The target, cofilin, poses a problem of mixed chemistry. Its site sets acidic side chains beside aromatic and aliphatic ones across helices, strands and loops, so a binder must cover nonpolar surface without stranding the neighbouring charges. The binder is an antibody Fv, numbered sequentially along each chain rather than by an antibody scheme. The structures and binding effects described here, however plausible, are computed and not measured.

Target sequence: MEYVLLSRSGVAVADASLGAFNDLKLGKKYKFIIFKLNDSKTEIVVEETSTEQDYDAFLEKLPENDCKYAIYDFEYEIGNGEGKRSKIVFFTWSPDTAPIRAKMVYASSKDALRKALNGISTDIQGTDFSEVAYESVLETVSRGAGSH

Starting heavy (VH) and light (VL) chains: VH: DVQLQESGPSLVKPSQTLSLTCSVTGDSIKNKFWSWIRKFPGNRLEYMGFVKGPTLIYYNPSLKSRISITRDTSKNQYYLDLNSVTTEDTATYYCANRSLKYWGQGTLVTVSA VL: DIVLTQSPATLSVTPGNSVSLSCRASQSIGSQLHWYQQKSHESPRLLIKYASQLMSGIPSRFSGSGSGTDFTLSINSVETEDFGMYFCQQSYGILRTFGGGTKLEIK

Here is the predicted structure of the unmutated complex.
Amino acid sequence: MEYVLLSRSGVAVADASLGAFNDLKLGKKYKFIIFKLNDSKTEIVVEETSTEQDYDAFLEKLPENDCKYAIYDFEYEIGNGEGKRSKIVFFTWSPDTAPIRAKMVYASSKDALRKALNGISTDIQGTDFSEVAYESVLETVSRGAGSH
Amino acid sequence: DVQLQESGPSLVKPSQTLSLTCSVTGDSIKNKFWSWIRKFPGNRLEYMGFVKGPTLIYYNPSLKSRISITRDTSKNQYYLDLNSVTTEDTATYYCANRSLKYWGQGTLVTVSA
Amino acid sequence: DIVLTQSPATLSVTPGNSVSLSCRASQSIGSQLHWYQQKSHESPRLLIKYASQLMSGIPSRFSGSGSGTDFTLSINSVETEDFGMYFCQQSYGILRTFGGGTKLEIK
């Protein structure tokens, strides 16, 4: 045996994580949610919820040297004044400077969370901040603007 | 409470590099956006740029060839270097966070022969 | 660049009267417009974020309105401590820009 492969079947999604997502999606209670694996790596839990409207406040929750998952209620204006659109964006944050074990565990655990969350329109994989910058996400989300 | 304080020379000669330090207390500078802004005589404010982490930097295009913003997380400080200054760079320089809610007190830098 | 045009440049007022300050953006910026007060020898103070959200600790005589390109800061019954410079600032672009300012002075 030469490689350690992390099984997806061992990670659960905490009830509080599902509740926070539904509060964001249905209740518009939060602007974003940060998720993490608990210390034992058995469960995906809420690290933080926030009502801060500034996208850069969200980016400040993404550590330079660790992995996270996140949900953001991304509002944007269509550039001709036609009003606002809203899309729920799922982030996998896995920066190059994170520990290799964290990157592996978060990669293998992503599907457990993603399958539990309904109504996500866009997935973003972030390994550096240019991939999650407002303009990058806006471009990705607005290319799908005709779908919902 | 986050507090920011600018430090550096108050007088710089033309063609030299203007170098300023922002010392941050009450929070870590790691994982957060940190900005430089300047206010010219006549009350015009200009956003100069920001740094977040080792790789995310933004510079105002009007300054791009002359500006550098760096940080030292061990000292909880971040820095402004503005190269090849002229008298037109005379201004009060402020450090601030990205949302421009927290500002330093400002430091007047005069560029004069 | 997103240009913010403030008017008037100077506004003279007797304390107790109400005033409105204008900020116009060169393109739609939604509600991503913020208002600052700067008194002599002080750093800017954030009064209102996102066009209309009053910051904690700011007196209720301050209010903001508008969206898109036209924004207004209103001061109901100006007090002597309100005199100084007022700036608008937009956060729609990665390059934050400021208006040219309105000087509020005693008549």
């Amino acid at each position: 045996m030469e490689y350690v492969l992390l099984s997806r079947s061992g990670v659960a999604v905490a009830d509080a994580s599902l509740g926070a997502f539904n509060d964001l999606k249905l209740g518009k209670k939060y602007k974003f949610i940060i998720f993490k694996l608990n210390d034992s790596k058995t469960e995906i839990v809420v690290e933080e919820t926030s009502t801060e409207q500034d996208y850069d406040a969200f980016l400040e929750k993404l550590p330079e040297n660790d992995c996270k998952y996140a949900i953001y209620d991304f509002e944007y204006e269509i550039g001709n004044g036609e009003g606002k659109r809203s899309k729920i964006v799922f982030f996998t944050w896995s920066p190059d400077t994170a520990p290799i074990r964290a990157k592996m565990v978060y990669a293998s655990s992503k599907d457990a969370l993603r399958k539990a969350l309904n109504g996500i329109s866009t997935d973003i994989q972030g390994t550096d901040f240019s991939e999650v910058a407002y303009e990058s996400v806006l471009e990705t989300v607005s290319r799908g603007a005709g779908s919902h | 409470d986050v507090q920011l304080q600018e430090s550096g020379p108050s007088l710089v000669k033309p063609s030299q590099t203007l170098s300023l330090t922002c010392s941050v207390t009450g929070d870590s500078i790691k994982n957060k956006f940190w900005s430089w802004i300047r206010k010219f005589p006549g009350n015009r404010l200009e956003y100069m740029g920001f740094v977040k982490g080792p790789t995310l930097i933004y510079y105002n295009p009007s300054l791009k060839s002359r500006i550098s913003i760096t940080r030292d997380t061990s000292k909880n400080q971040y820095y402004l270097d503005l190269n090849s200054v002229t008298t037109e760079d005379t201004a009060t320089y402020y450090c601030a966070n990205r949302s421009l809610k927290y500002w330093g007190q400002g430091t007047l830098v005069t560029v004069s022969a | 660049d997103i240009v913010l045009t403030q008017s008037p440049a100077t506004l003279s007022v007797t304390p107790g009267n109400s005033v409105s300050l204008s900020c116009r953006a060169s393109q739609s910026i939604g509600s991503q417009l913020h208002w600052y007060q700067q008194k002599s020898h002080e750093s800017p103070r954030l009064l209102i974020k996102y066009a209309s959200q009053l910051m904690s600790g700011i007196p209720s005589r301050f209010s903001g309105s508008g969206s898109g390109t036209d924004f207004t800061l209103s001061i109901n019954s100006v007090e002597t401590e309100d005199f100084g410079m007022y700036f608008c600032q937009q956060s729609y672009g990665i390059l934050r820009t400021f208006g040219g300012g309105t000087k509020l002075e005693i008549k």

Each variant is made from, and compared with, the best design so far, called the baseline.

## Variant 1: heavy N31L/F33Y

In CDR-H1, heavy Asn31 rests on target Pro63 and hydrogen-bonds to the Glu64 backbone. Heavy Phe33 contacts target Leu59 and Glu60, bonding to the latter through its own backbone. With N31L/F33Y in place, predicted binding falls sharply. No reliable complex emerges, so neither the lost amide nor the added hydroxyl can be singled out.

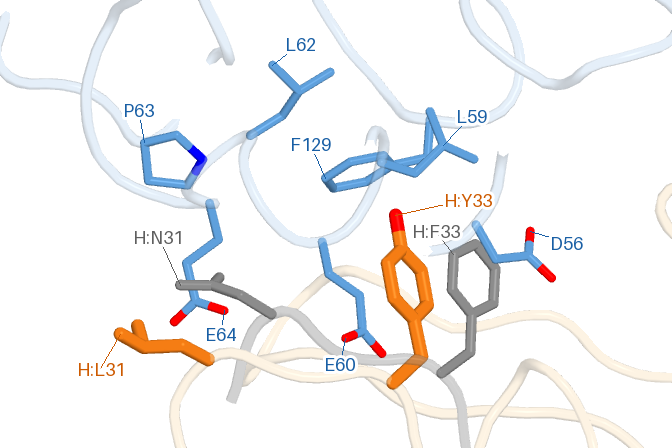
Heavy N31L/F33Y near target Leu59, Glu60, Pro63 and Glu64, with old side chains gray, new ones orange and target residues blue. Only one of the repeated predictions is pictured each time, with dashes for its possible hydrogen bonds; the description keeps to bonds found in a majority of the models.

## Variant 2: heavy G53K

Heavy Gly53, in CDR-H2, makes a backbone hydrogen bond to target Glu64. Relative to the baseline, G53K makes the Fv a far poorer predicted binder. Its placement becomes uncertain. Although lysine complements glutamate in charge, this loop may need glycine's small size or backbone freedom.

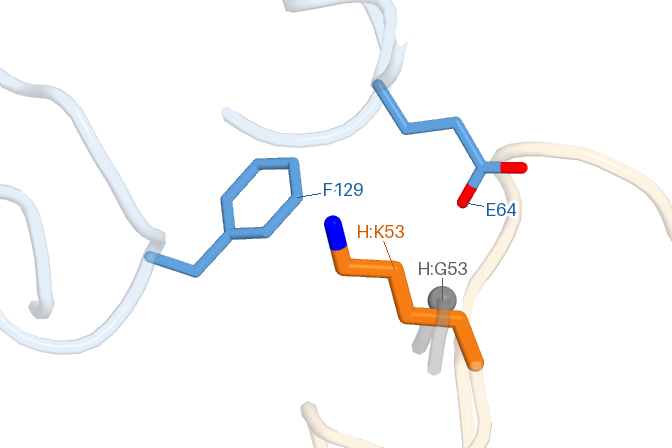
Heavy G53K with target Glu64 and Phe129.

## Variant 3: heavy F33L/K52T

Heavy Phe33 lies against target Leu59 and Glu60, and heavy Lys52 of CDR-H2 against target Phe129. With F33L/K52T, the Fv is expected to grip cofilin less well. Leu33 keeps the Glu60 contacts but not Leu59, Thr52 still meets Phe129, and heavy Pro54 leaves target Glu64. Either change could be responsible.

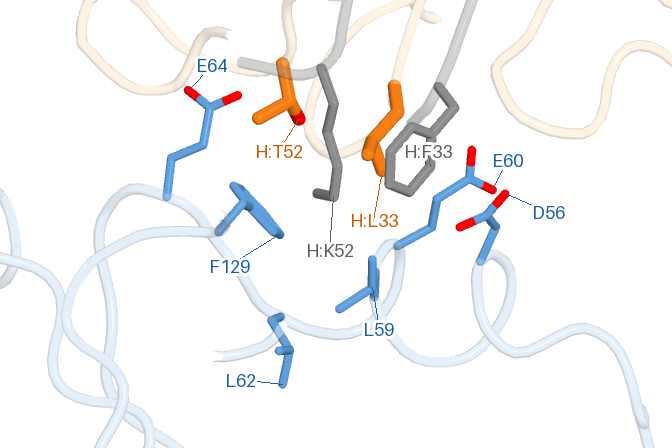
Heavy F33L/K52T with target Leu59, Glu60, Glu64 and Phe129.

## Variant 4: heavy F33L/I57K

The change at heavy Phe33, beside target Leu59 and Glu60, is now paired with one at heavy Ile57, a CDR-H2 residue with no stable target contact. With F33L/I57K in place, predicted binding rises, and both changes enter the baseline.

Leu33 holds target Glu60 and reaches Phe129, while Lys57 makes no lasting contact. Heavy Lys52 gains a hydrogen bond to the target Glu60 backbone, and heavy Thr55 replaces Gly53 in bonding to target Glu64. Neither change is isolated, but the new Lys52 bond suggests that losing this lysine hurt variant 3.

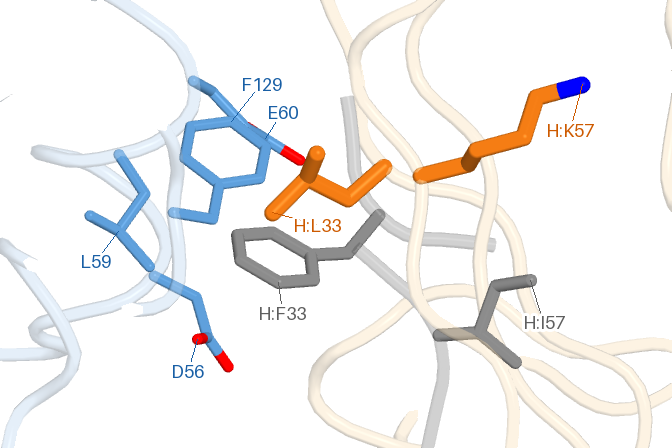
Heavy F33L/I57K with target Leu59, Glu60 and Phe129.

## Variant 5: heavy K32L/L33R

Heavy Lys32 and Leu33 both lean on target Glu60, and Leu33 also on Phe129. K32L/L33R makes the Fv a much poorer binder in the prediction, with no dependable docking. Moving the positive charge along by one residue may put it against nonpolar surface, though the two changes cannot be separated.

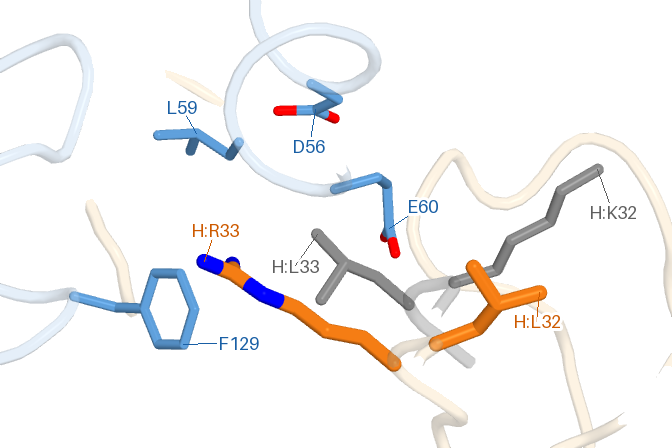
Heavy K32L/L33R with target Leu59, Glu60 and Phe129.

## Variant 6: light G30K/R96H

Light Gly30, in CDR-L1, only grazes target Glu77, whereas light Arg96, in CDR-L3, forms a salt bridge with target Asp56. With G30K/R96H, the modelled grip is far weaker. Neither new residue holds a contact, and backbone bonds from heavy Leu56 to target Glu64 and light Ile94 to target Glu135 disappear. The lost salt bridge is a likely cause, since histidine is shorter and mostly neutral, but Lys30 may contribute.

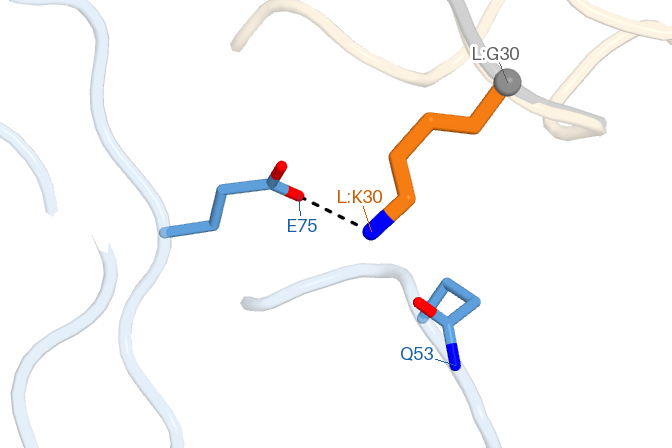
Light G30K with target Gln53 and Glu75, the old binder laid onto the new pose.

## Variant 7: light Q32R

Light Gln32, in CDR-L1, sits against target Tyr134. With Q32R in place, computed binding rises, and the change is carried forward. Arg32 touches the same tyrosine, while heavy Leu56 loses its bond to target Glu64. The contacts do not explain the gain, although a guanidinium group can stack favorably on an aromatic ring.

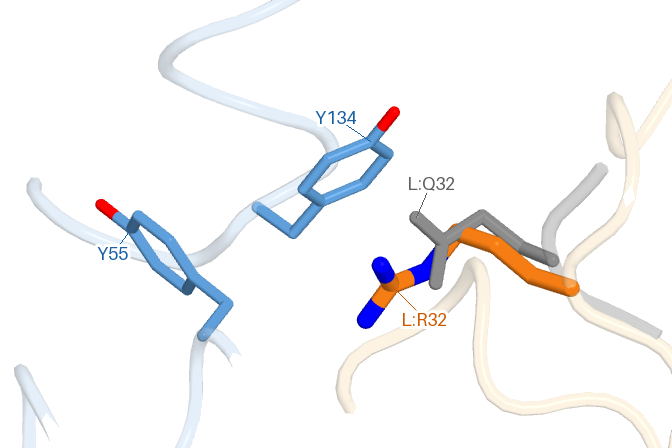
Light Q32R with target Tyr55 and Tyr134.

## Variant 8: light Y92H

Light Tyr92, in CDR-L3, covers target Tyr134, Glu135 and Leu138. Y92H leaves the Fv a roughly equivalent predicted binder, and the baseline stands. His92 retains only Glu135. Heavy Leu33 and Lys52 exchange target Phe129 for Leu59, and heavy Pro54 meets target Glu64, so gains and losses may cancel.

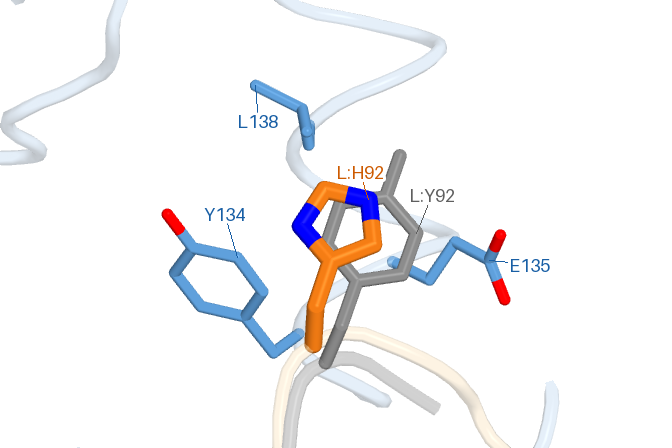
Light Y92H with target Tyr134, Glu135 and Leu138.

## Variant 9: heavy L33A, light G30V

Heavy Leu33 spans target Glu60 and Phe129, and light Gly30 brushes target Glu77. With L33A/G30V, the Fv is predicted to hold cofilin far less well. Val30 only skims the target. Ala33 has no stable contact, and heavy Lys32 and Lys52 both release target Glu60, despite new polar contacts elsewhere. Alanine is probably too short to anchor this patch, though it is not tested alone.

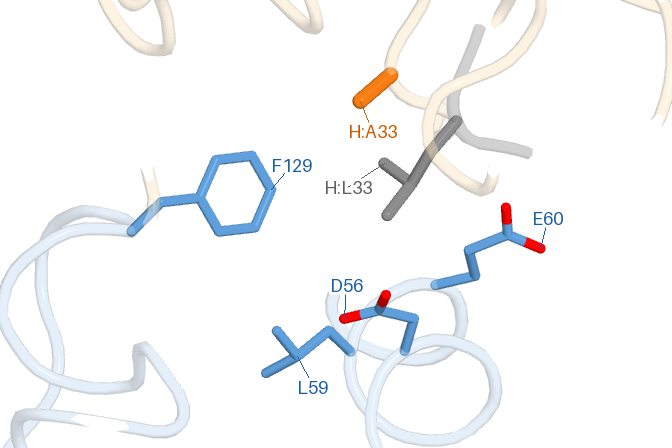
Heavy L33A with target Leu59, Glu60 and Phe129.

## Variant 10: light Y92W

Light Tyr92 again starts against target Tyr134, Glu135 and Leu138. With Y92W in place, predicted binding falls. Trp92 keeps Tyr134 and Leu138 but loses Glu135, the contact that histidine preserved. A smaller ring with a suitably placed polar group may fit better beside this glutamate.

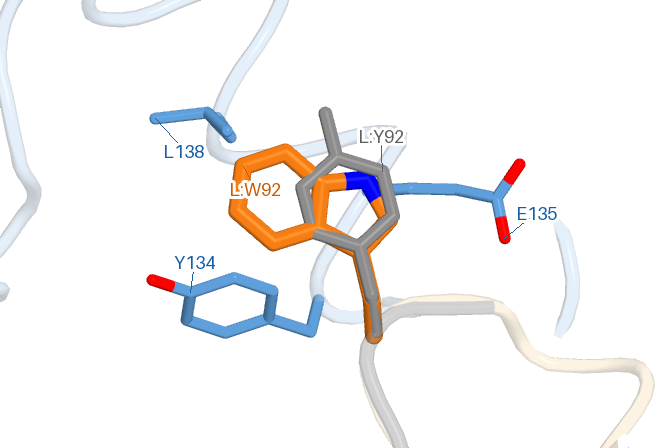
Light Y92W with target Tyr134, Glu135 and Leu138.

## Variant 11: light R32K/Y92F

Light Arg32 and Tyr92 share target Tyr134, with Tyr92 extending to Glu135 and Leu138. Relative to the baseline, R32K/Y92F gives a poorer modelled binder. Lys32 stays on Tyr134, while Phe92, like tryptophan, loses Glu135, which light Ile94 now touches. The missing hydroxyl, the missing guanidinium or both may account for the decline.

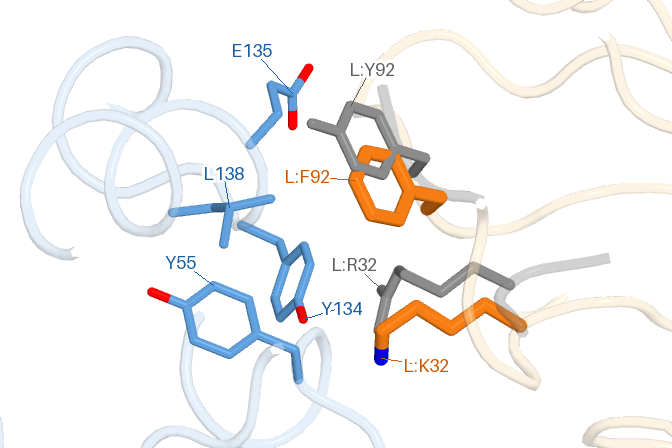
Light R32K/Y92F with target Tyr134, Glu135 and Leu138.

## Variant 12: heavy G53I, light R32W

Heavy Gly53 is now only marginally in contact with target Glu64, and light Arg32 lies on target Tyr134. With G53I/R32W, the expected grip is much weaker, and the Fv finds no convincing position. Together with variant 2, this suggests that heavy position 53 tolerates bulk poorly, leaving the effect of Trp32 unknown.

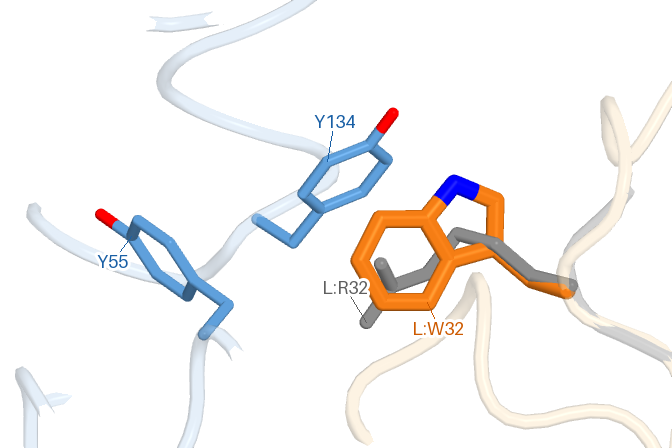
Light R32W with target Tyr55 and Tyr134, the variant laid onto the earlier design's pose.

## Variant 13: heavy P54A, light Y92H

Heavy Pro54, in CDR-H2, just reaches target Glu64, while light Tyr92 contacts target Tyr134, Glu135 and Leu138. With P54A/Y92H in place, predicted binding rises, and both changes join the baseline.

His92 only grazes those residues, but heavy Ala54 and Leu56 now form backbone hydrogen bonds to target Glu64. Because Y92H alone made little difference on the same baseline, P54A probably drives the gain, at least alongside His92. Replacing proline frees a backbone NH, a natural donor for a carboxylate.

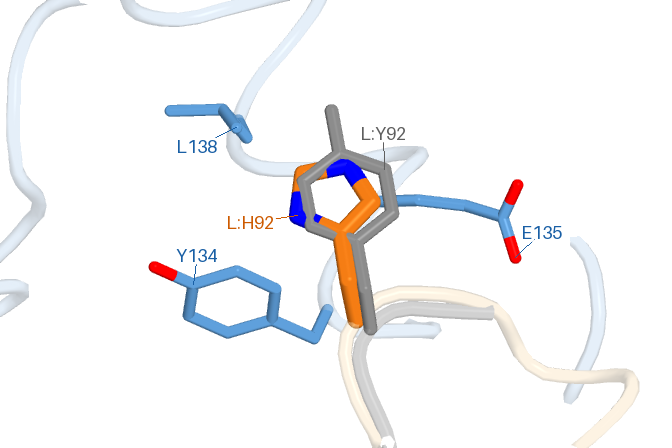
Light Y92H with target Tyr134, Glu135 and Leu138.

## Variant 14: heavy L33R/K52N

Heavy Leu33 engages target Glu60 and Phe129. Heavy Lys52 also lies on Phe129 and hydrogen-bonds to the backbone of target Glu60 and Leu62. L33R/K52N makes the Fv a far poorer predicted binder. Both new residues touch Phe129, and Arg33 bonds to the target Leu59 backbone, but neither holds Glu60. Heavy Leu56 also releases target Glu64. These losses seem to outweigh new bonds from heavy Arg71 to target Glu64 and light His92 to target Glu135.

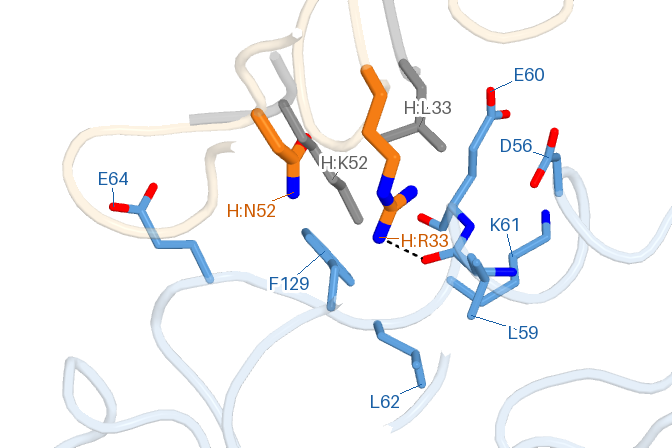
Heavy L33R/K52N with target Leu59, Glu60, Leu62 and Phe129.

## Variant 15: heavy L33K, light S28E

Heavy Leu33 sits between target Glu60 and Phe129, and light Ser28, in CDR-L1, is barely within reach of target Asn80. With L33K/S28E, the computed grip is far worse, and no trustworthy complex forms. The result echoes both arginine variants at heavy position 33, although each includes a second change.

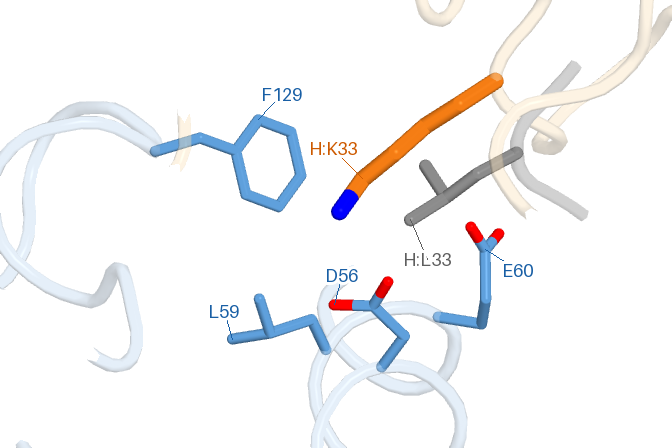
Heavy L33K with target Leu59, Glu60 and Phe129.

## The final design and what the site favors

The best design is variant 13, carrying heavy F33L/P54A/I57K and light Q32R/Y92H. It is predicted to bind far better than the starting Fv, with a confidently modelled interface.

Final sequences: VH: DVQLQESGPSLVKPSQTLSLTCSVTGDSIKNKLWSWIRKFPGNRLEYMGFVKGATLKYYNPSLKSRISITRDTSKNQYYLDLNSVTTEDTATYYCANRSLKYWGQGTLVTVSA VL: DIVLTQSPATLSVTPGNSVSLSCRASQSIGSRLHWYQQKSHESPRLLIKYASQLMSGIPSRFSGSGSGTDFTLSINSVETEDFGMYFCQQSHGILRTFGGGTKLEIK

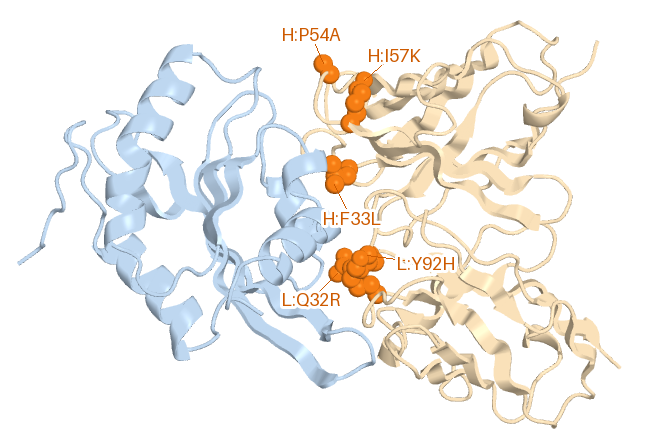
The final complex, with the target pale blue, the binder pale orange and side chains that differ from the start as orange spheres.

The predictions favor a medium-sized hydrophobic residue, here leucine, at heavy position 33, against target Glu60 and Phe129. Beside it, heavy Lys52 appears to supply the reach needed to bond to the target backbone. Target Glu64 is best served by glycine at heavy 53, alanine rather than proline at 54, and hydrogen bonds from heavy residues 54 to 56.

Target Asp56 pairs with heavy Arg98 and light Arg96, though neither is tested alone. Arginine is preferred to glutamine at light 32, against target Tyr134, and light 92 accepts tyrosine or histidine.

The predictions argue against bulk at heavy 53 and tryptophan at light 92. On the weaker evidence of paired changes, they also discourage alanine or a positive charge at heavy 33, shortening heavy Lys52 and removing light Arg96. Despite the site's acidity, added positive charge is not favored everywhere, and it appears to help only where the side chain fits.